Designing a Minibinder for a Winged Helix-Turn-Helix Protein

The target is a winged helix-turn-helix domain-containing protein from the Enterobacter cloacae complex.

Target sequence: MNRLINCYGNFESERLKIKNNRVVYLKSNHAMIKLAKNQHKLLICLIAEINCKQKIIERLWGGGDTSHDNKYNQLIFKLRKSLSAAGFPDDTILTIHRYGVCLNKNLLVKKTDPLLMKHDTLI

Starting binder, 88 residues: NEESIFFTSEEEGIRFMEQPARDSEEDKIIAMAMFLNFQLRTARRELKESAGGSPGIRRRYEYIIRMLESNIEMLLEKLWELQEQQEQ

Modelled complex:
């Protein structure tokens, strides 16, 4: 049972903001989309750096059915298509040859919170 | 399975914006921001396709793009403020 989905329902980085209402916003170019339910779940998996195809399938559909390859491939294709049509860069979702997929790492760079900047320790 | 929401034409965006069932402030802001996002993508395409055109036309599209970006940011700040109130 995957219990981390709710923990990652809200996510914000330097360039990306995602809310549990499935709205995804790319701050750098102002691209915005409300994702379908399974596309959103896949994106949350990738934010959690679950990038192995088999682990993604297990997270999304569980381990009880070995015939999920077509659903996985179709979901990746549809997510890429939806993001591209909404103005997200074509390199948002990257293929890791023979392993799975990942988010472009520039989307995961931590945000510097203005309040945290005031209270950060000196480096 | 629900479909993702994004617009591929101006007519589609107008129909989405005019839906009478959009009663919540959150949904209205999302719809407007997505429509502005469509207009932004269109303006960026027009700028790219105007590479051989006059500098005046390119500067006009650059202004439109900056205006759309600012408006989208303002709408999204409002959306996030509303969602933070709901999360309290």
């Amino acid at each position: 049972m995957n219990r981390l989905i709710n923990c990652y329902g809200n996510f914000e980085s330097e360039r990306l903001k995602i809310k549990n209402n499935r709205v995804v916003y790319l701050k750098s170019n102002h691209a915005m989309i409300k994702l379908a339910k399974n596309q959103h779940k896949l994106l949350i998996c990738l934010i959690a750096e679950i990038n192995c195809k088999q682990k993604i399938i297990e997270r999304l559909w569980g381990g009880g059915d070995t015939s999920h390859d077509n659903k996985y491939n179709q979901l990746i294709f549809k997510l890429r298509k939806s993001l591209s049509a909404a103005g997200f860069p074509d390199d948002t979702i990257l293929t890791i040859h023979r392993y799975g997929v990942c988010l472009n790492k520039n989307l995961l760079v931590k945000k510097t919170d203005p309040l945290l900047m005031k209270h950060d320790t000196l480096i | 399975n629900e479909e993702s929401i994004f617009f591929t034409s101006e007519e589609e965006g107008i129909r989405f914006m005019e839906q009478p069932a959009r009663d919540s402030e959150e949904d209205k802001i999302i719809a407007m921001a997505m429509f502005l996002n469509f207009q932004l993508r269109t303006a960026r395409r027009e700028l790219k396709e105007s590479a051989g055109g006059s500098p005046g036309i390119r500067r006009r599209y650059e202004y439109i793009i900056r205006m759309l970006e600012s408006n989208i940011e303002m709408l999204l700040e409002k959306l996030w403020e509303l969602q933070e109130q709901q999360e309290q």

The structures and the binding outcomes below are all computed predictions; none has been measured.

1. What happens to binding in the Ala43Thr variant? Prediction: it likely stays put. Position 43 is in the binder's second helix, and neither the old Ala nor the new Thr makes a steady contact with the target. Thr is a little larger and more polar, but with no target residue nearby, that difference probably has little to act on. The starting design remains the current lead.

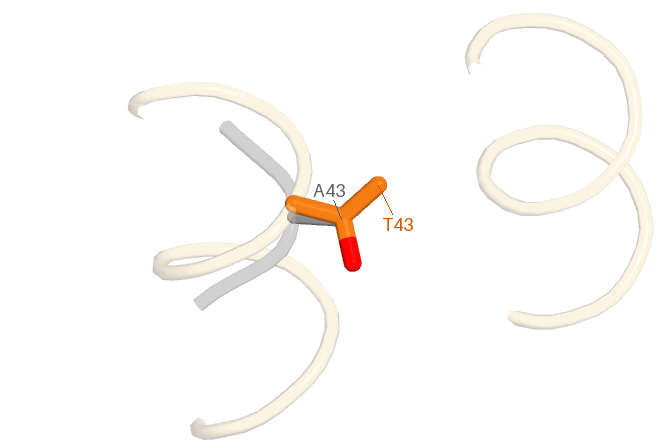
Close-up of Ala43Thr, with the old side chain in gray and the new one in orange; target residues would be blue, but none is close enough to be drawn. These views use one predicted model apiece and draw its polar contacts as dashes; a bond that most other predictions lack is treated as absent in the text.

2. Should I expect Ile5Asp together with Glu69Asn to leave binding to the target intact, or change it? Prediction: change it, for the worse. In the current lead, Ile5 lies in the binder's first loop, where its backbone hydrogen-bonds with the backbone of target Lys34 and its side chain rests against the same residue. Glu69, in the third helix, packs against target His30. Neither replacement can be placed with confidence. Asp is charged and smaller than Ile, so lost greasy contact at position 5 is a plausible cause, but the two mutations are not separated. The current lead stays as it is.

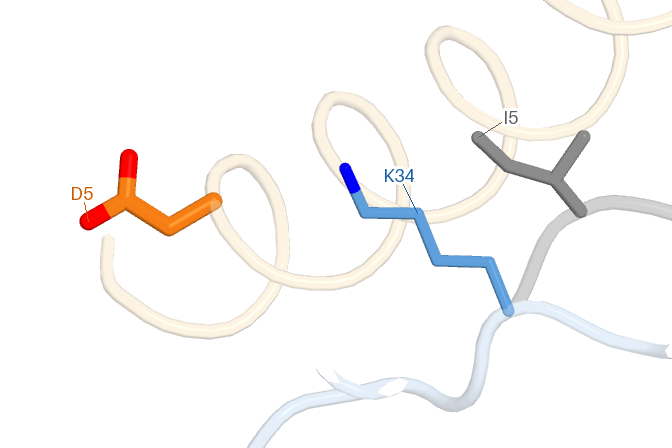
Close-up of Ile5Asp, with the variant laid onto the earlier design's pose and target Lys34 drawn.

3. Is binding to the target worse or better with Phe6Val? Prediction: better. Phe6, also in the first loop, packs on target Ile33, Ser82 and Ala85. Val6 touches Ala85 and Ala86 instead. Those two target residues are small, so a compact greasy side chain may fit against them more comfortably than a broad aromatic ring. This mutation stands alone, so the predicted gain belongs to it. The current lead now carries Val6.

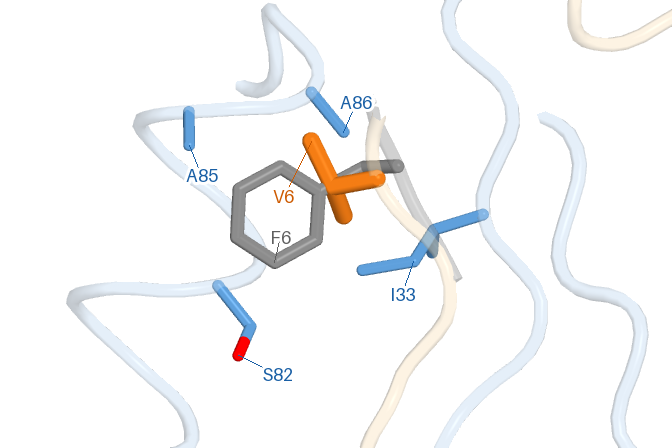
Close-up of Phe6Val, with target Ile33, Ser82, Ala85 and Ala86 drawn.

4. What's the pair Ile30Met and Arg41His likely to do to binding? Prediction: likely diminish it. Both positions are in the second helix. Ile30 packs on target Val23, while the side chain of Arg41 hydrogen-bonds to the backbone of target Ala85 and lies against Ala86. The model gives no dependable placement for either new side chain. His is shorter than Arg and may not reach as far, though the pair leaves the share of each mutation unknown. The current lead keeps Ile30 and Arg41.

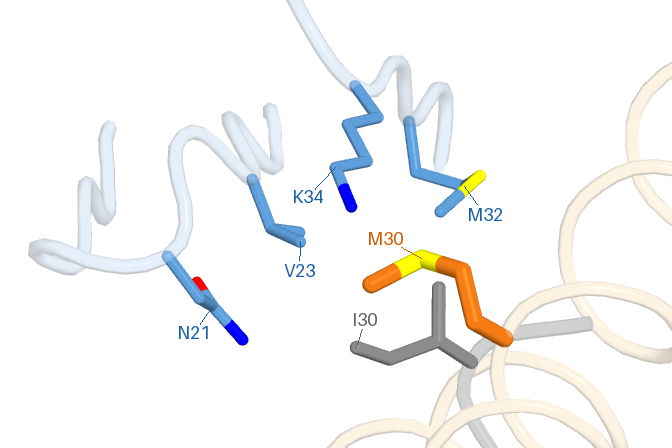
Close-up of Ile30Met, with target Asn21, Val23, Met32 and Lys34 drawn.

5. Should I expect Asn37Ser with Arg44Asn to boost binding? Prediction: no, expect a decline. These are second-helix positions again. The side chain of Asn37 hydrogen-bonds to the backbone of target His30 and packs on Met32; that of Arg44 hydrogen-bonds to the backbone of Asn29 and packs there too. Both replacements are shorter, so lost reach could be involved, but their contacts are not confidently predicted and their effects cannot be told apart. Neither mutation is carried forward.

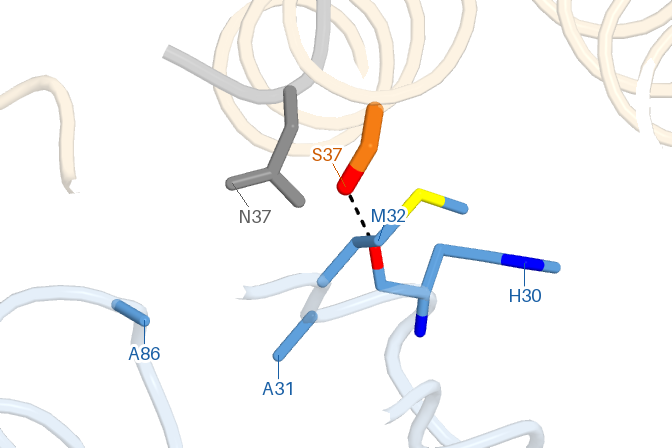
Close-up of Asn37Ser, with target His30, Ala31, Met32 and Ala86 drawn.

6. What happens to binding in the variant with Glu2Asp and Ser24Thr? Prediction: it likely goes up. Glu2, near the start of the first loop, only grazes target Ala36. Asp2 keeps the negative charge on a shorter side chain, which now hydrogen-bonds to the backbone of target Lys37. Position 24, in a different loop, has no steady target contact before or after. The new bond makes Asp2 the likelier contributor, though this is an inference, since the mutations arrive together. Both join the current lead.

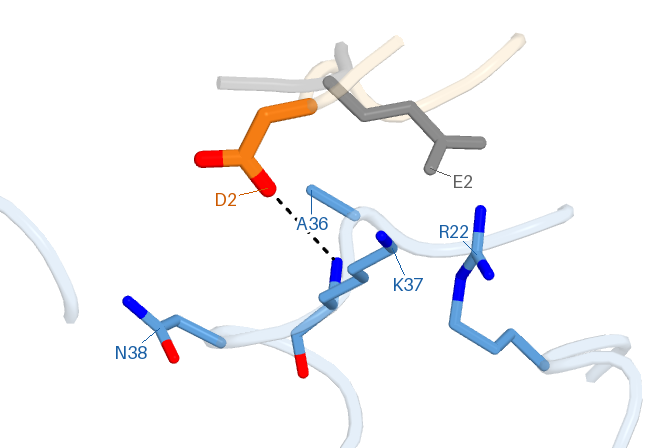
Close-up of Glu2Asp, with target Arg22, Ala36, Lys37 and Asn38 drawn.

7. Should I expect Arg44Lys plus Glu87Tyr to leave binding to the target intact, or change it? Prediction: change it, very much for the worse. Arg44 holds the Asn29 backbone through its side chain, as before. Glu87, near the end of the third helix, hydrogen-bonds to target Asn10 and forms a salt bridge with Lys19. Neither new residue has a reliable predicted placement. Tyr brings a bulky, uncharged ring to a polar patch, which may suit it poorly, but the large predicted loss cannot be pinned on one mutation. The current lead keeps Arg44 and Glu87.

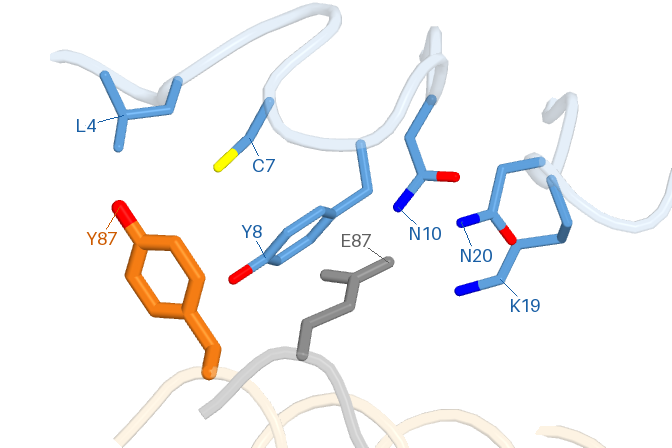
Close-up of Glu87Tyr, with target Leu4, Cys7, Tyr8, Asn10, Lys19 and Asn20 drawn.

8. Is binding to the target worse or better with Ser4Ala and Ile5Leu? Prediction: better. Ser4 packs on target Ile33 and Leu35 and hydrogen-bonds to Ser82; Ala4 keeps only the Ile33 contact. Leu5 retains the backbone-to-backbone hydrogen bond with Lys34 but loses the side-chain packing there. Farther away, the backbone of Glu87 gains a hydrogen bond to target Tyr8. With local contacts thinning out, the contacts do not really explain the predicted gain. Ala4 and Leu5 enter the current lead.

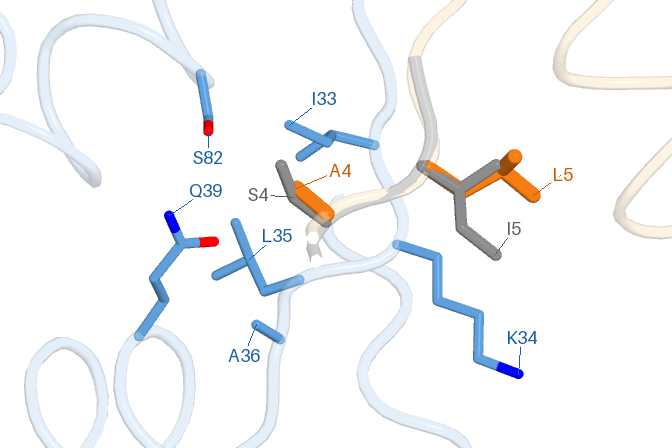
Close-up of Ser4Ala and Ile5Leu, with target Ile33, Lys34, Leu35, Ala36, Gln39 and Ser82 drawn.

9. What's the combination Gln83Val and Glu84Asp likely to do to binding? Prediction: likely enhance it. Both residues are in the third helix. Gln83 packs on target Lys19, and Val83 reaches Asn21 as well. Glu84 hardly meets Lys19, whereas Asp84 forms a salt bridge with it. Elsewhere, Ile30 gains contact with Lys34 and Leu79 with Val23, while Glu87 loses Tyr8. Pairing opposite charges at Asp84 and Lys19 may help, but the gain is shared by two mutations. The current lead takes up both.

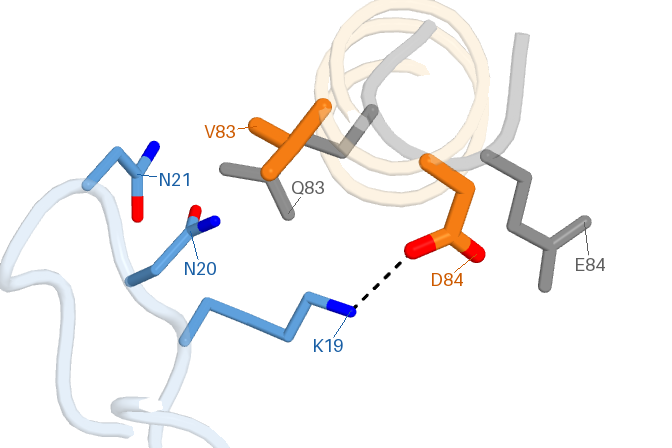
Close-up of Gln83Val and Glu84Asp, with target Lys19, Asn20 and Asn21 drawn.

10. Should I expect Leu76Met to boost binding? Prediction: yes, a boost is likely. Leu76, in the third helix, packs on target Tyr25; Met76 packs on both Tyr25 and Met32. In exchange, the binder's Met34 loses its contact with Ile33. Leu and Met are both greasy, so the improvement may reflect a finer fit rather than a change of chemical character. As the only mutation here, Leu76Met accounts for the predicted gain, and the current lead now has Met76.

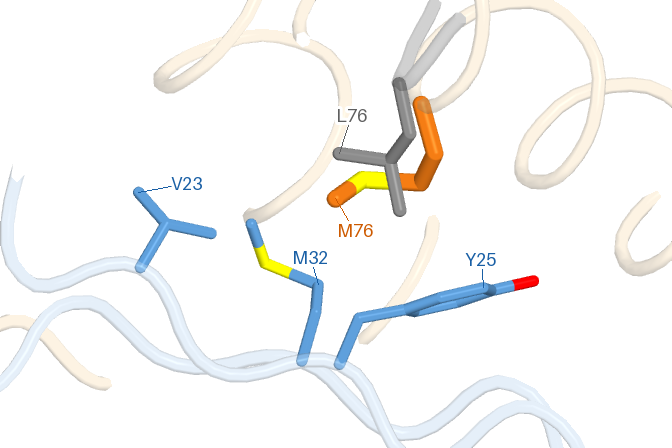
Close-up of Leu76Met, with target Val23, Tyr25 and Met32 drawn.

11. What happens to binding in the variant with Ile30Thr and Glu73Trp? Prediction: it likely stays put. Ile30 packs on target Val23 and Lys34; the smaller, more polar Thr30 keeps only Lys34. Glu73, in the third helix, hydrogen-bonds to and packs on His30, while Trp73 merely brushes Tyr25 and His30. Contacts are lost at both positions, yet no decline is predicted, and the contacts do not say why. The current lead is unchanged.

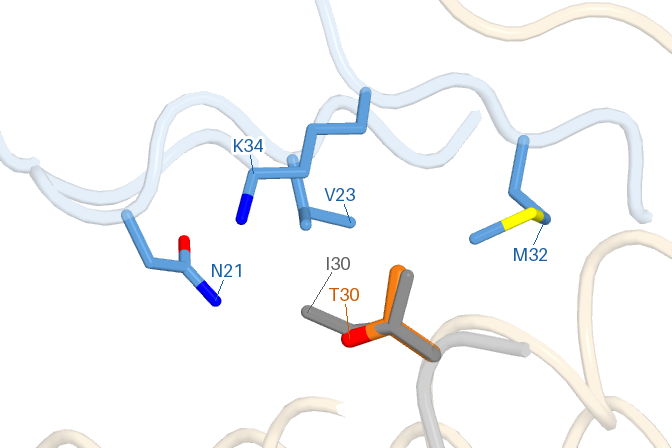
Close-up of Ile30Thr, with target Asn21, Val23, Met32 and Lys34 drawn.

12. Should I expect Arg44Asn with Glu87Gln to leave binding to the target intact, or change it? Prediction: leave it intact. Asn44 gives up the contacts Arg44 makes with target Asn29. Gln87 keeps the hydrogen bonds Glu87 makes to Asn10 and Asn20, and also packs on Tyr8. Gln is about the size of Glu and still polar, which may be why losing the charge costs little here. The current lead retains Arg44 and Glu87.

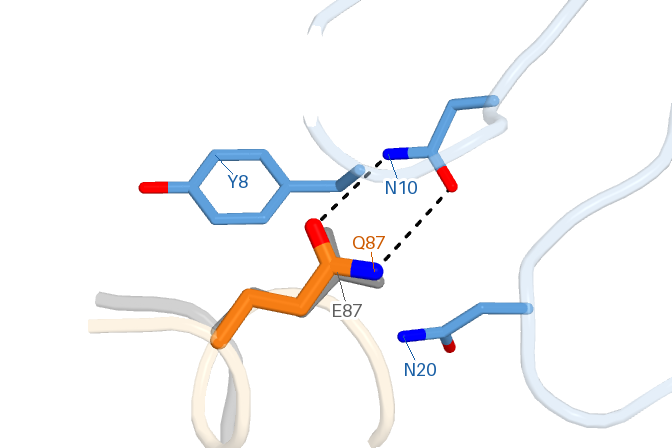
Close-up of Glu87Gln, with target Tyr8, Asn10 and Asn20 drawn.

13. Is binding to the target worse or better with Glu3Leu and Asn37Gln? Prediction: neither; it is unchanged. Glu3 skims target Ala36, and Leu3 lightly meets Lys34 and Ala36. Asn37 packs on Met32; Gln37, one carbon longer and equally polar, packs on Ala31 and Met32. The Asp2 side chain gains a hydrogen bond to the Lys37 backbone, but Ile30 loses Lys34 and Arg41 loses its bond to the Ala85 backbone. These gains and losses may roughly cancel. Neither mutation is adopted.

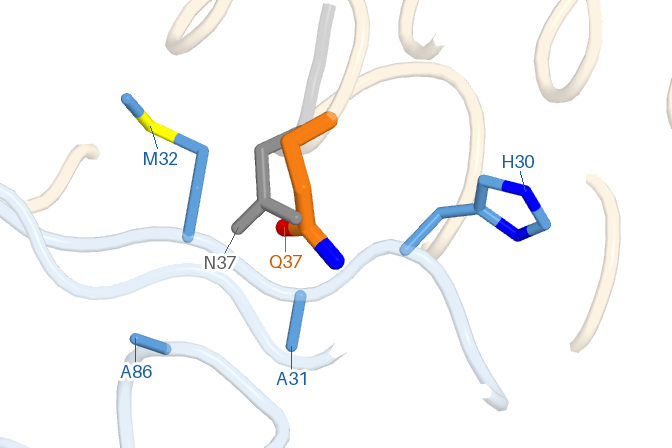
Close-up of Asn37Gln, with target His30, Ala31, Met32 and Ala86 drawn.

14. What's the pair Ala4Arg and Met34Ala likely to do to binding? Prediction: likely enhance it. Ala4 packs on target Ile33 and Leu35. Arg4 packs on Leu35, Ala36 and Ser82, and hydrogen-bonds to Ser82. In the second helix, Met34 packs on Met32, while Ala34 scarcely meets it. The backbones of Asn1 and Asp2 gain hydrogen bonds to Arg22, and Asp2 also pairs backbone-to-backbone with Lys37. Arg's length and polarity may help at position 4, though the pair does not isolate it. Arg4 and Ala34 join the current lead.

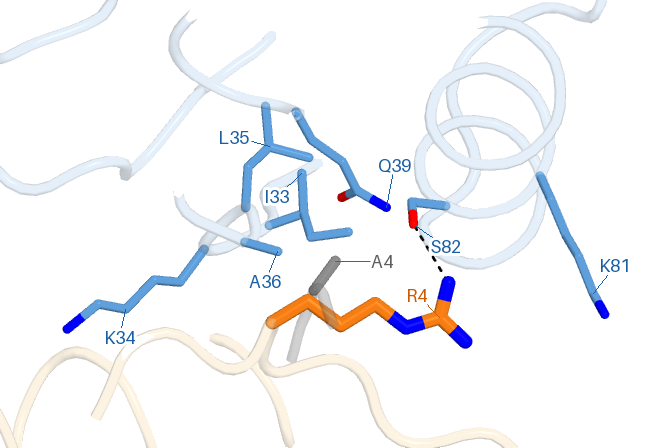
Close-up of Ala4Arg, with target Ile33, Lys34, Leu35, Ala36, Gln39, Lys81 and Ser82 drawn.

15. Should I expect Arg4Ala plus Met76Leu to boost binding? Prediction: no, expect no change. Ala4 returns to Ile33 and Leu35 and gives up Ser82, and the backbone hydrogen bonds from Asn1 and Asp2 to Arg22 disappear. Asp2 instead packs on Ala36 and uses its side chain to bond to the Lys37 backbone, while Glu87 gains Asn20. Leu76 still packs on Tyr25 and Met32, as Met76 does. The new contacts may offset the lost ones. Arg4 and Met76 stay in the current lead.

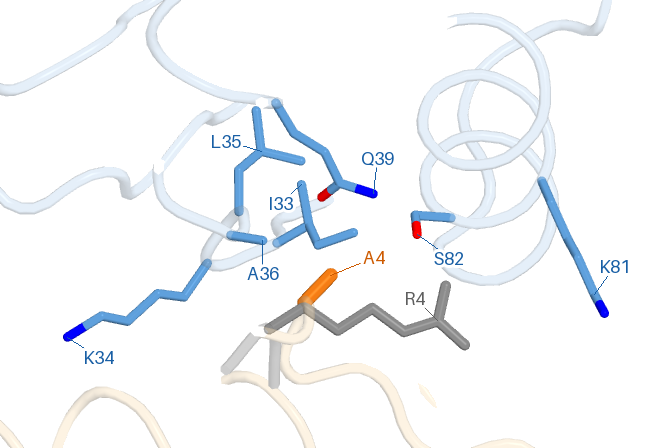
Close-up of Arg4Ala, with target Ile33, Lys34, Leu35, Ala36, Gln39, Lys81 and Ser82 drawn.

16. What happens to binding in the Met76Tyr variant? Prediction: it likely goes down, and by a large margin. Met76 packs on target Tyr25 and Met32; the contacts of Tyr76 cannot be predicted with confidence. Tyr is bulkier and more rigid than Met and carries a polar hydroxyl, so it may be hard to accommodate where flexible, greasy Met sits well. No other mutation is present to share the blame. Met76 stays.

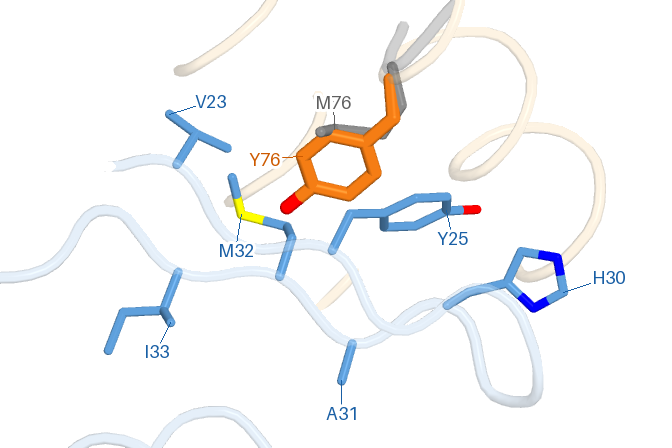
Close-up of Met76Tyr, with the variant laid onto the earlier design's pose and target Val23, Tyr25, His30, Ala31, Met32 and Ile33 drawn.

The last current lead is the best design overall, and its predicted binding is far better than the starting design's. It carries Glu2Asp, Ser4Arg, Ile5Leu, Phe6Val, Ser24Thr, Met34Ala, Leu76Met, Gln83Val and Glu84Asp.

Final binder: NDERLVFTSEEEGIRFMEQPARDTEEDKIIAMAAFLNFQLRTARRELKESAGGSPGIRRRYEYIIRMLESNIEMLMEKLWELVDQQEQ

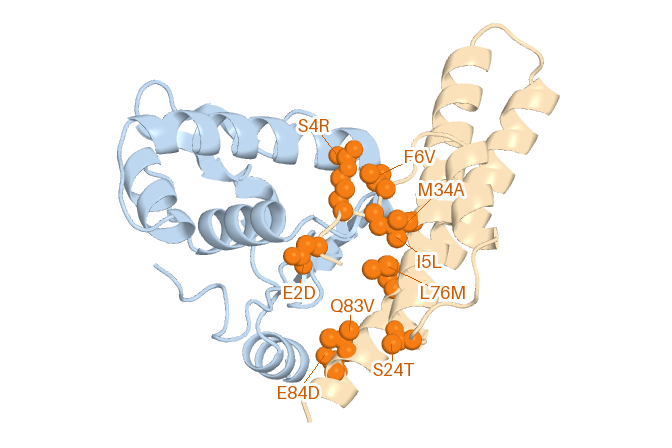
The whole final complex, with the target in pale blue, the binder in pale orange and the side chains that differ from the start as orange spheres.

What does this target want from a binder? In the first loop, the predictions favor a compact greasy residue at position 6, where Val beats Phe on its own. Position 5 appears to suit Ile or Leu, and Asp is best avoided, though it was tried only in a pair. Asp2 looks useful beside Lys37. Arg4 reaches Ser82, but Ala may serve nearly as well.

On the third helix, position 76 faces Tyr25 and Met32 and calls for a flexible, greasy side chain: Met is favored, and Tyr is strongly disfavored. Near Lys19, Val83 and Asp84 are favored as a pair. Position 87 seems to want a polar side chain, Glu or Gln, while Tyr is a risk.

On the second helix, keeping Asn37 and Arg41 is the cautious choice. Gln37 appears tolerated; Ser37 and His41 occur only in pairs predicted to weaken binding. Arg44 is less clear, since Asn there appears in one weaker pair and one unchanged pair. Ile30 is similarly uncertain: Thr comes in an unchanged pair, Met in a weaker one.